Side-chain recognition between a minibinder and the toxin RelE

RelE is the toxin of an addiction module, or toxin-antitoxin system. The target sequence, which may represent a single domain of the protein, was: MKKYKIYHSARFDGELAKFDLDFQRRVDKIEGQLVDNPYTGDPLNVKWFREKRIGKYRVYYLIYEDFSAVFMVGISEKKDQQRVINTIRLMFDFFKKEIGDLFDDKDIT

The binding site was largely helical, with contributions from strands and a short loop, and combined hydrophobic side chains with charged groups of both signs. The starting design was a minibinder of 75 residues: NSALYAYIRGIMAKPNLGMKDTAKMAEAIAKNNGFDFANLTEAQQDIVMRDFFKIVRDLGGDPKEDAPRDRSELQ

This is the structural model for those sequences.
Amino acid sequence: MKKYKIYHSARFDGELAKFDLDFQRRVDKIEGQLVDNPYTGDPLNVKWFREKRIGKYRVYYLIYEDFSAVFMVGISEKKDQQRVINTIRLMFDFFKKEIGDLFDDKDIT
Amino acid sequence: NSALYAYIRGIMAKPNLGMKDTAKMAEAIAKNNGFDFANLTEAQQDIVMRDFFKIVRDLGGDPKEDAPRDRSELQ
Repeated sequence: MKKYKIYHSARFDGELAKFDLDFQRRVDKIEGQLVDNPYTGDPLNVKWFREKRIGKYRVYYLIYEDFSAVFMVGISEKKDQQRVINTIRLMFDFFKKEIGDLFDDKDIT
Repeated sequence: NSALYAYIRGIMAKPNLGMKDTAKMAEAIAKNNGFDFANLTEAQQDIVMRDFFKIVRDLGGDPKEDAPRDRSELQ
């Protein structure tokens, strides 16, 4: 069974820190599930862009199969979902470049 | 465009920005170019992202705020 590694952006960490401990624990539980199977979330635009739900909130992540990586990129309320989805999609090329650079740097060092 | 820069500067002045705030900035950039933010072509997406990172950099922001970090090496 393939295991995936969870990555965060600084923006995701800053967003998550605004929530109470119960919400943060629910995100930790979700991430534990994603380590084993990141495809349990609901697909959005493409199969490797998915969401998990916590009440009225959505937690957005990307799956980079080539790196066995899951990248947690944002949180929103349901009411803001379409705008946030559009923005994450807009950033796909940036995210792909940055994850690739991260693994290239690890290979060197 | 001083009006666009002033708007984005105002958003960036807030503490603990989230992806909702990034969305406000990207939408404003799209509107400034005359694009429909909900229906950007691939070329229009490139323009919006180019402008976004240029403006963020010009205003002293860190474009790496959205880059992945190895969580196993945090703390």

The binder met this surface mainly through its second and third helices, the loop before helix 2 and a loop near its C-terminus. All structures and effects described here came from computation, and none was measured experimentally. Each variant carried one mutation and was compared with the template, the best design up to that point. Target residues are marked as belonging to RelE or the target, and all others are the binder's.

1. A23N, in helix 2, was expected to hurt binding severely. The alanine had rested against RelE R83 and T87, whereas the asparagine variant could not be placed reliably on the target. The larger polar side chain may have been hard to accommodate, but there was no dependable structure to confirm this.

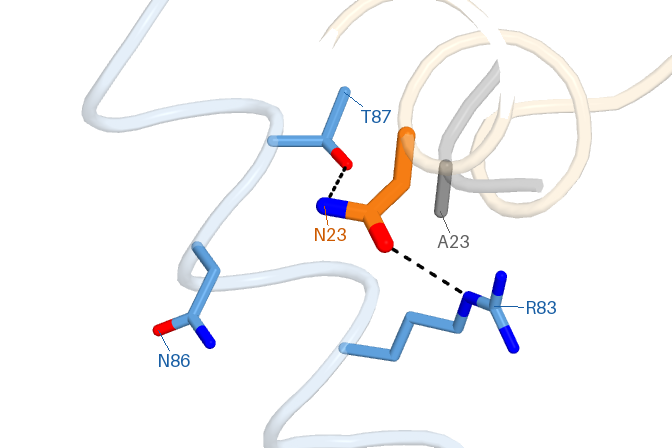
A23N beside RelE R83, N86 and T87, with the old side chain in gray, the new one in orange and target residues in blue. Throughout, dashed lines are the polar contacts of just the one model drawn; a bond that most other predictions lack is treated as absent in the text.

2. V48I, in helix 3, was expected to make little difference. Valine had packed against RelE L90, and isoleucine, although larger, only grazed it. Close packing at this position therefore seemed to contribute little, and valine was retained.

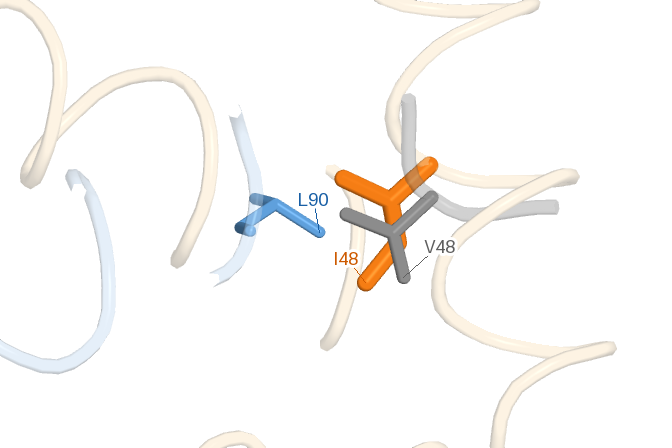
V48I shown with RelE L90.

3. The charge reversal E65K, in the C-terminal loop, was expected neither to help nor to hurt. Lysine lost the glutamate's packing against RelE A10 and R11 but preserved the main-chain hydrogen bonds to both. Such bonds require no particular side chain, which probably explained the tolerance.

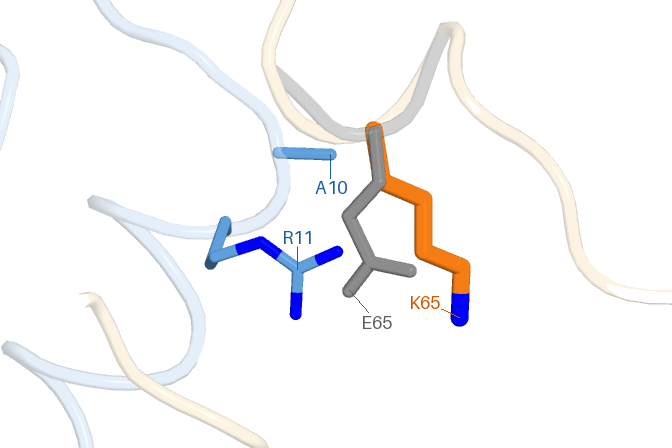
E65K beside RelE A10 and R11.

4. P68G, in the same loop, was expected to hurt. Proline had nestled against RelE F71, E98, I99 and L102, while glycine made only glancing contacts. The binder shifted, and K64 lost its salt bridge to target E98. New packing by N16 on target G14, and by L17 and M19 on target R11, apparently could not make up for removing a ring that both covered nonpolar surface and stiffened the loop.

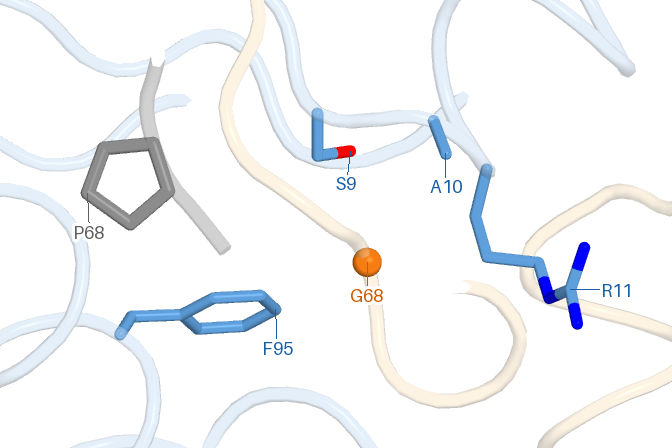
P68G with RelE S9, A10, R11 and F95, the old binder superimposed on the new pose.

5. Shortening an acidic side chain in helix 2 by E27D was also expected to hurt. Both residues formed a salt bridge with RelE R83, and M19 gained packing against target T87, so the contacts did not explain the decline. Glutamate's additional methylene may have allowed the ion pair a better geometry.

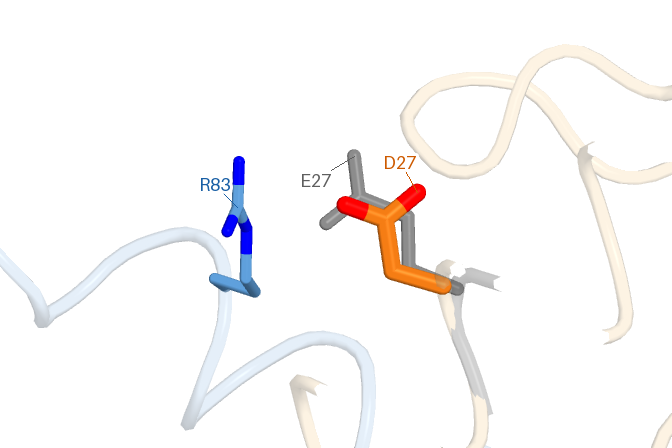
E27D shown with RelE R83.

6. The loop mutation A67V was expected to be neutral. Valine lay against RelE E98 as alanine had. Elsewhere, R71 gained packing and a main-chain hydrogen bond with target I6, while K64 lost its packing and salt bridge with target E98. These changes may have cancelled, and the template was unchanged.

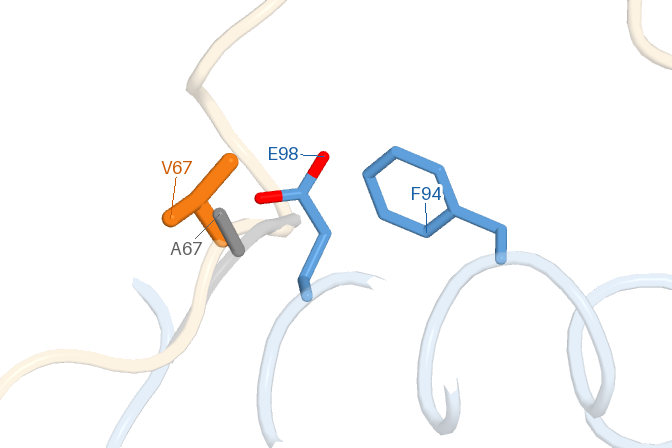
A67V beside RelE F94 and E98.

7. P68L was expected to hurt greatly. Leucine maintained hydrophobic contact with RelE F71, I99 and L102 and reached target Y7 in place of E98. However, E65 lost its main-chain hydrogen bonds to target A10 and R11, and K64 lost its salt bridge. Hydrophobicity alone thus seemed insufficient: proline probably also held the loop in a shape that let its neighbors bond.

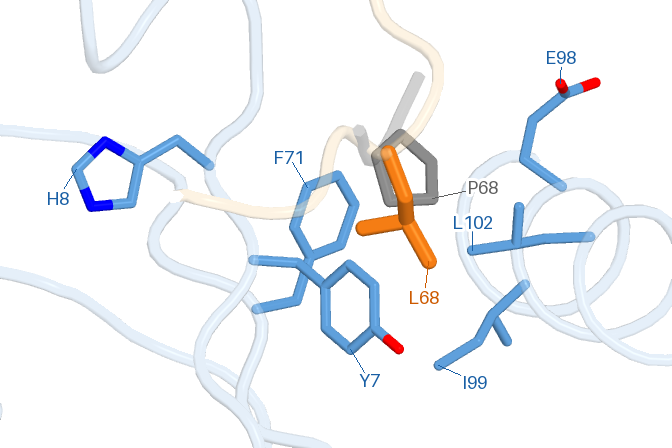
P68L among RelE Y7, H8, F71, E98, I99 and L102.

8. F37Q, in the loop between helices 2 and 3, was expected to help, and this variant became the template. Phenylalanine had leaned on RelE N86, whereas glutamine made no persistent contact with the target. N16 and M19 gained packing against target G14 and V73, respectively, while T22 lost a hydrogen bond to target R11 and P68 lost contact with target L102. An amide may have suited this polar neighborhood better than an aromatic ring, although the benefit could also have come from the adjustments elsewhere.

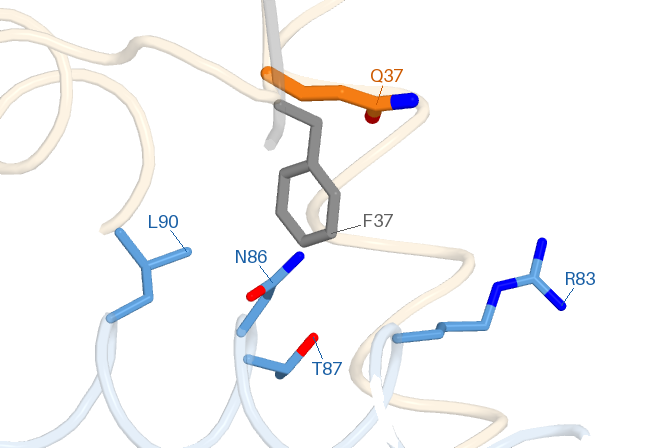
F37Q with RelE R83, N86, T87 and L90.

9. On the F37Q template, N1D was expected to have no appreciable effect. Neither residue at the N-terminus engaged the target in a sustained way, so the added charge had no evident partner. D70 ceased to pack against RelE K106 at no apparent cost, and the mutation was not kept.

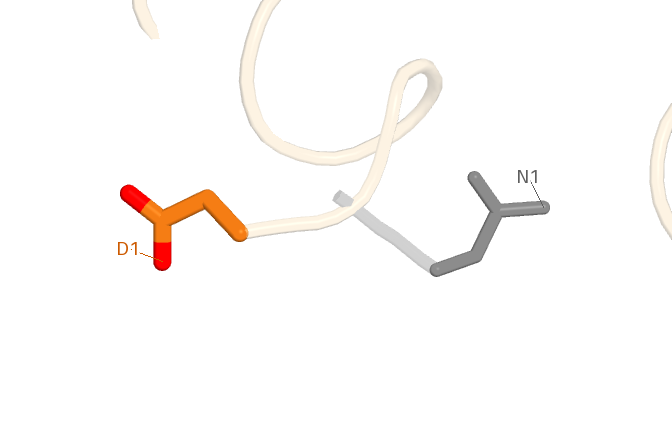
N1D with the old binder superimposed on the new pose and no target residue near enough to be drawn.

10. A23T was expected to leave binding much as it was. Threonine preserved the alanine's packing against RelE R83 and T87 and added a hydrogen bond to the latter. Packing was lost, however, between T22 and target T87, E27 and target R83, and D70 and target K106. The compact side chain seemed to fit at some expense to other contacts, and alanine stayed.

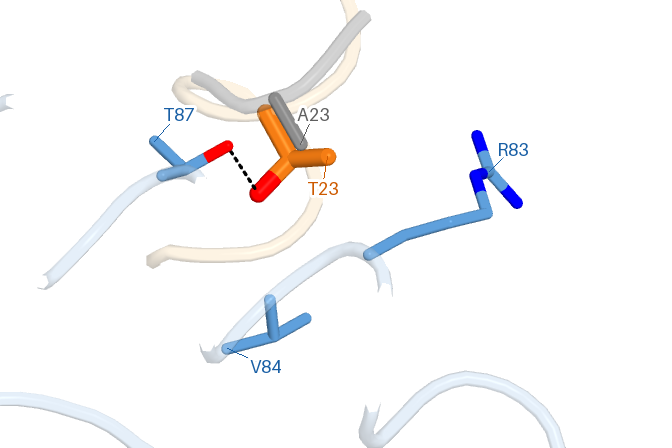
A23T beside RelE R83, V84 and T87.

11. P68K was expected to hurt severely. The proline's packing against RelE F71, E98 and I99 gave way to a main-chain hydrogen bond with target H8, and the binder moved. M19 and T22 found new contacts, but K64 lost its salt bridge and E65 its hydrogen bond to target A10. A flexible, charged residue apparently supplied neither the nonpolar fit nor the backbone restraint of proline.

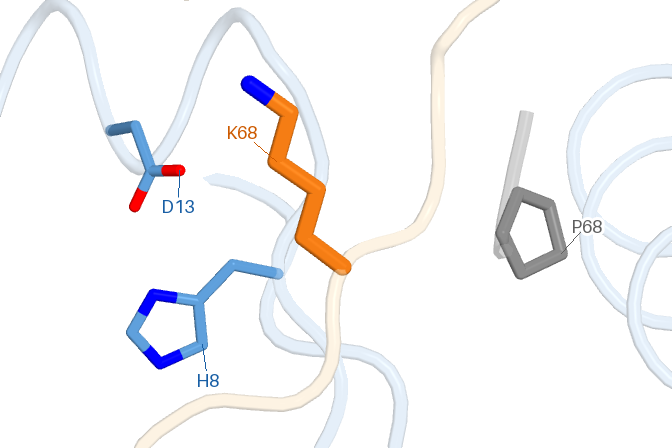
P68K with RelE H8 and D13, the old binder overlaid on the new pose.

12. L17P, in the loop before helix 2, was expected to help, and it joined F37Q in the template. Leucine had packed against RelE R11, whereas proline engaged that residue through a backbone hydrogen bond. E65 also gained packing against target R11, although a few contacts lapsed, including that of M19 with target V73. Proline restricts main-chain rotation and may have held its carbonyl in position to accept the bond.

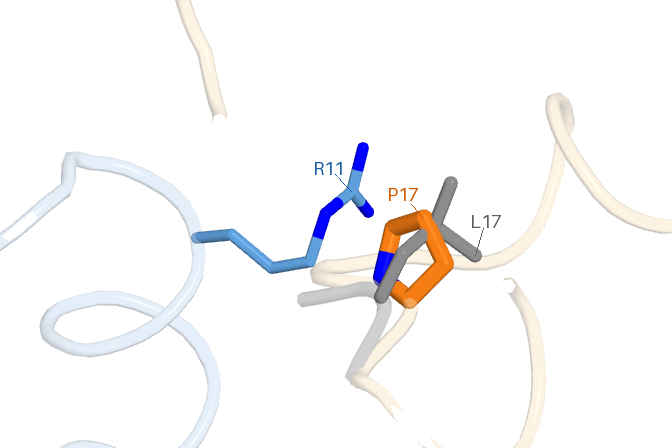
L17P shown with RelE R11.

13. Little change was expected from E65D, made on the F37Q/L17P template. Aspartate gave up the packing against RelE A10 and R11 while retaining both main-chain hydrogen bonds, just as lysine had. This supported the inference that the position acted chiefly through its backbone. Glutamate remained in place.

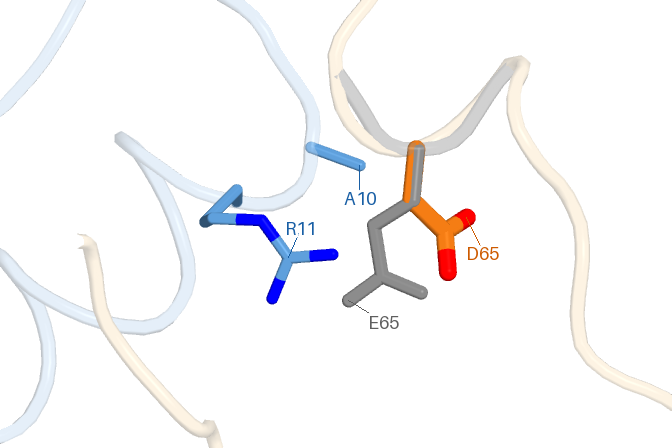
E65D beside RelE A10 and R11.

14. A23D was expected to hurt. Like alanine, aspartate packed against RelE R83 and T87, and it added a salt bridge to the first and a hydrogen bond to the second. These contacts alone did not account for the result, but stripping water from a carboxylate may have cost more than they returned. Together with the asparagine and threonine variants, this suggested a snug site that accepted compact residues and penalized polar groups projecting farther from the helix.

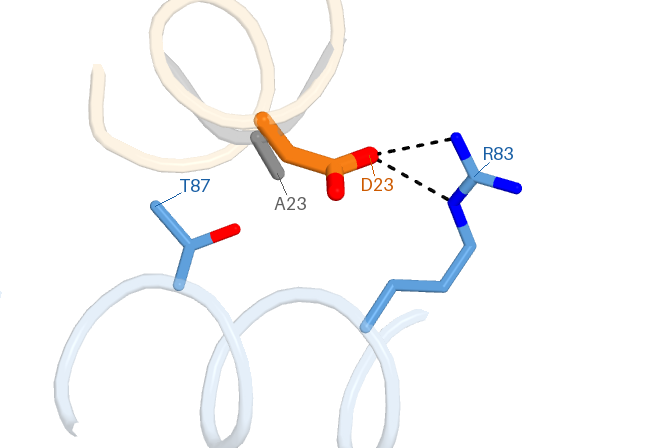
A23D with RelE R83 and T87.

15. T22I, in helix 2, was expected to be neither a help nor a hindrance. Isoleucine kept the threonine's contact with RelE T87 and also reached target R11, while E27 regained packing against target R83. The hydroxyl thus seemed dispensable, yet the extra nonpolar contact brought no clear advantage, and the mutation was not carried forward.

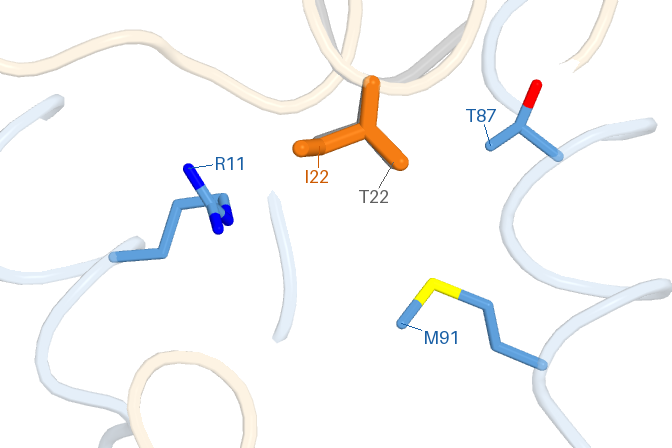
T22I among RelE R11, T87 and M91.

16. In the same helix, K20T was expected to have little net effect. Lysine had formed a salt bridge with RelE D80 but also lay near the positive charge of target R83. Threonine still touched target D80 and removed both the attraction and the repulsion, which may have balanced. K24 also came close to target R83, introducing another pair of like charges. The template kept its lysine.

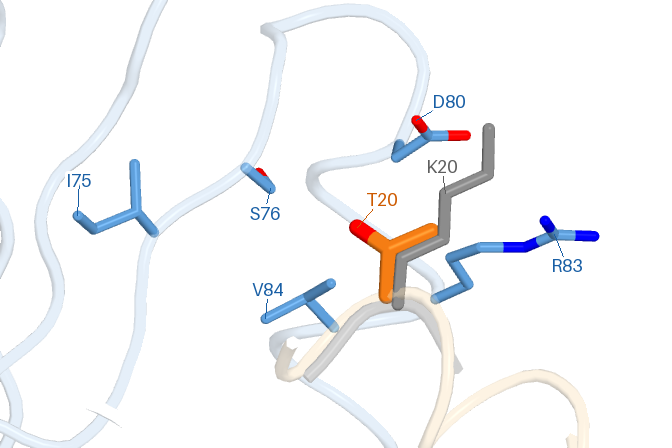
K20T with RelE I75, S76, D80, R83 and V84.

17. D70S, in the C-terminal loop, was expected to be about neutral and was not adopted. Serine remained against RelE Y7 but lacked the aspartate's salt bridges to target K5 and K106, while R71 gained one to target D28. Either the new pair compensated or the original pairs were worth little, as is common for salt bridges exposed to water.

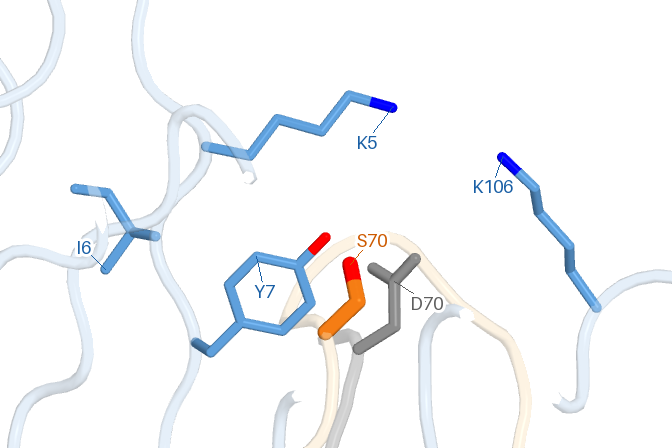
D70S beside RelE K5, I6, Y7 and K106.

18. G18Q, immediately before helix 2, was expected to hurt greatly. Glycine had only brushed RelE R11, E15 and K18, whereas glutamine packed against target E15. Among other rearrangements, D66 lost contact with target F94 as A67 gained it. The contacts offered no clear reason for so large a penalty. Glycine may have permitted a close approach or a backbone turn that glutamine could not readily adopt.

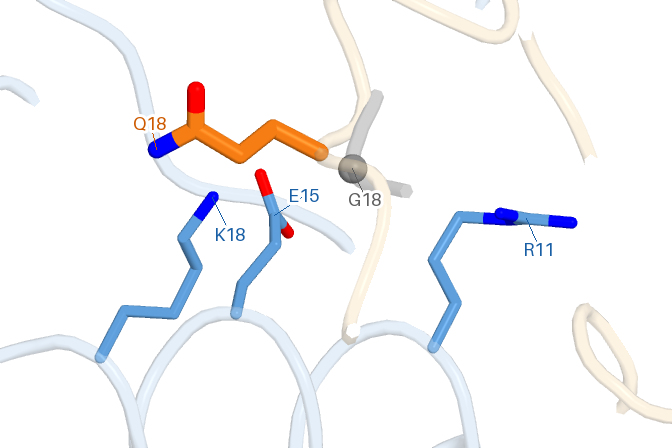
G18Q with RelE R11, E15 and K18.

The best design overall was F37Q/L17P. Together, its mutations were expected to help greatly relative to the starting design, and its interface was modelled with confidence. Its sequence was: NSALYAYIRGIMAKPNPGMKDTAKMAEAIAKNNGFDQANLTEAQQDIVMRDFFKIVRDLGGDPKEDAPRDRSELQ

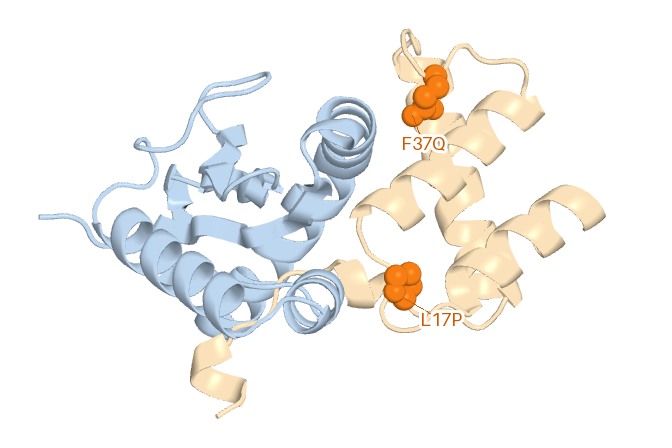
The whole final complex, with RelE in pale blue, the binder in pale orange and the side chains changed by L17P and F37Q as orange spheres.

The predictions favored a binder that met RelE with well-shaped loops as well as helices. In the C-terminal loop, they favored proline at position 68 against target F71, E98 and I99, flanked by main-chain hydrogen bonds from position 65 to target A10 and R11 and from R69 to target H8. K64, D66, R69 and R71 paired with target E98, R11, D13 and E31, respectively, although those binder residues were never varied. Before helix 2, the preferred residues were proline at 17 and glycine at 18. Helix 2 called for a compact residue at 23, alanine or threonine, and for glutamate over aspartate at 27, opposite target R83. M19, M49 and F53, also unvaried, covered the hydrophobic target residues V84, I88, L90, M91 and F94, while position 37 fared better with polar glutamine than with phenylalanine.

The predictions disfavored glycine, leucine or lysine at 68, glutamine at 18, and asparagine or aspartate at 23. Positions 1, 20, 22, 48, 65, 67 and 70 tolerated the substitutions tried. On this surface, close fit and loop conformation appeared to matter more to predicted binding than an additional hydrogen bond or salt bridge from a side chain.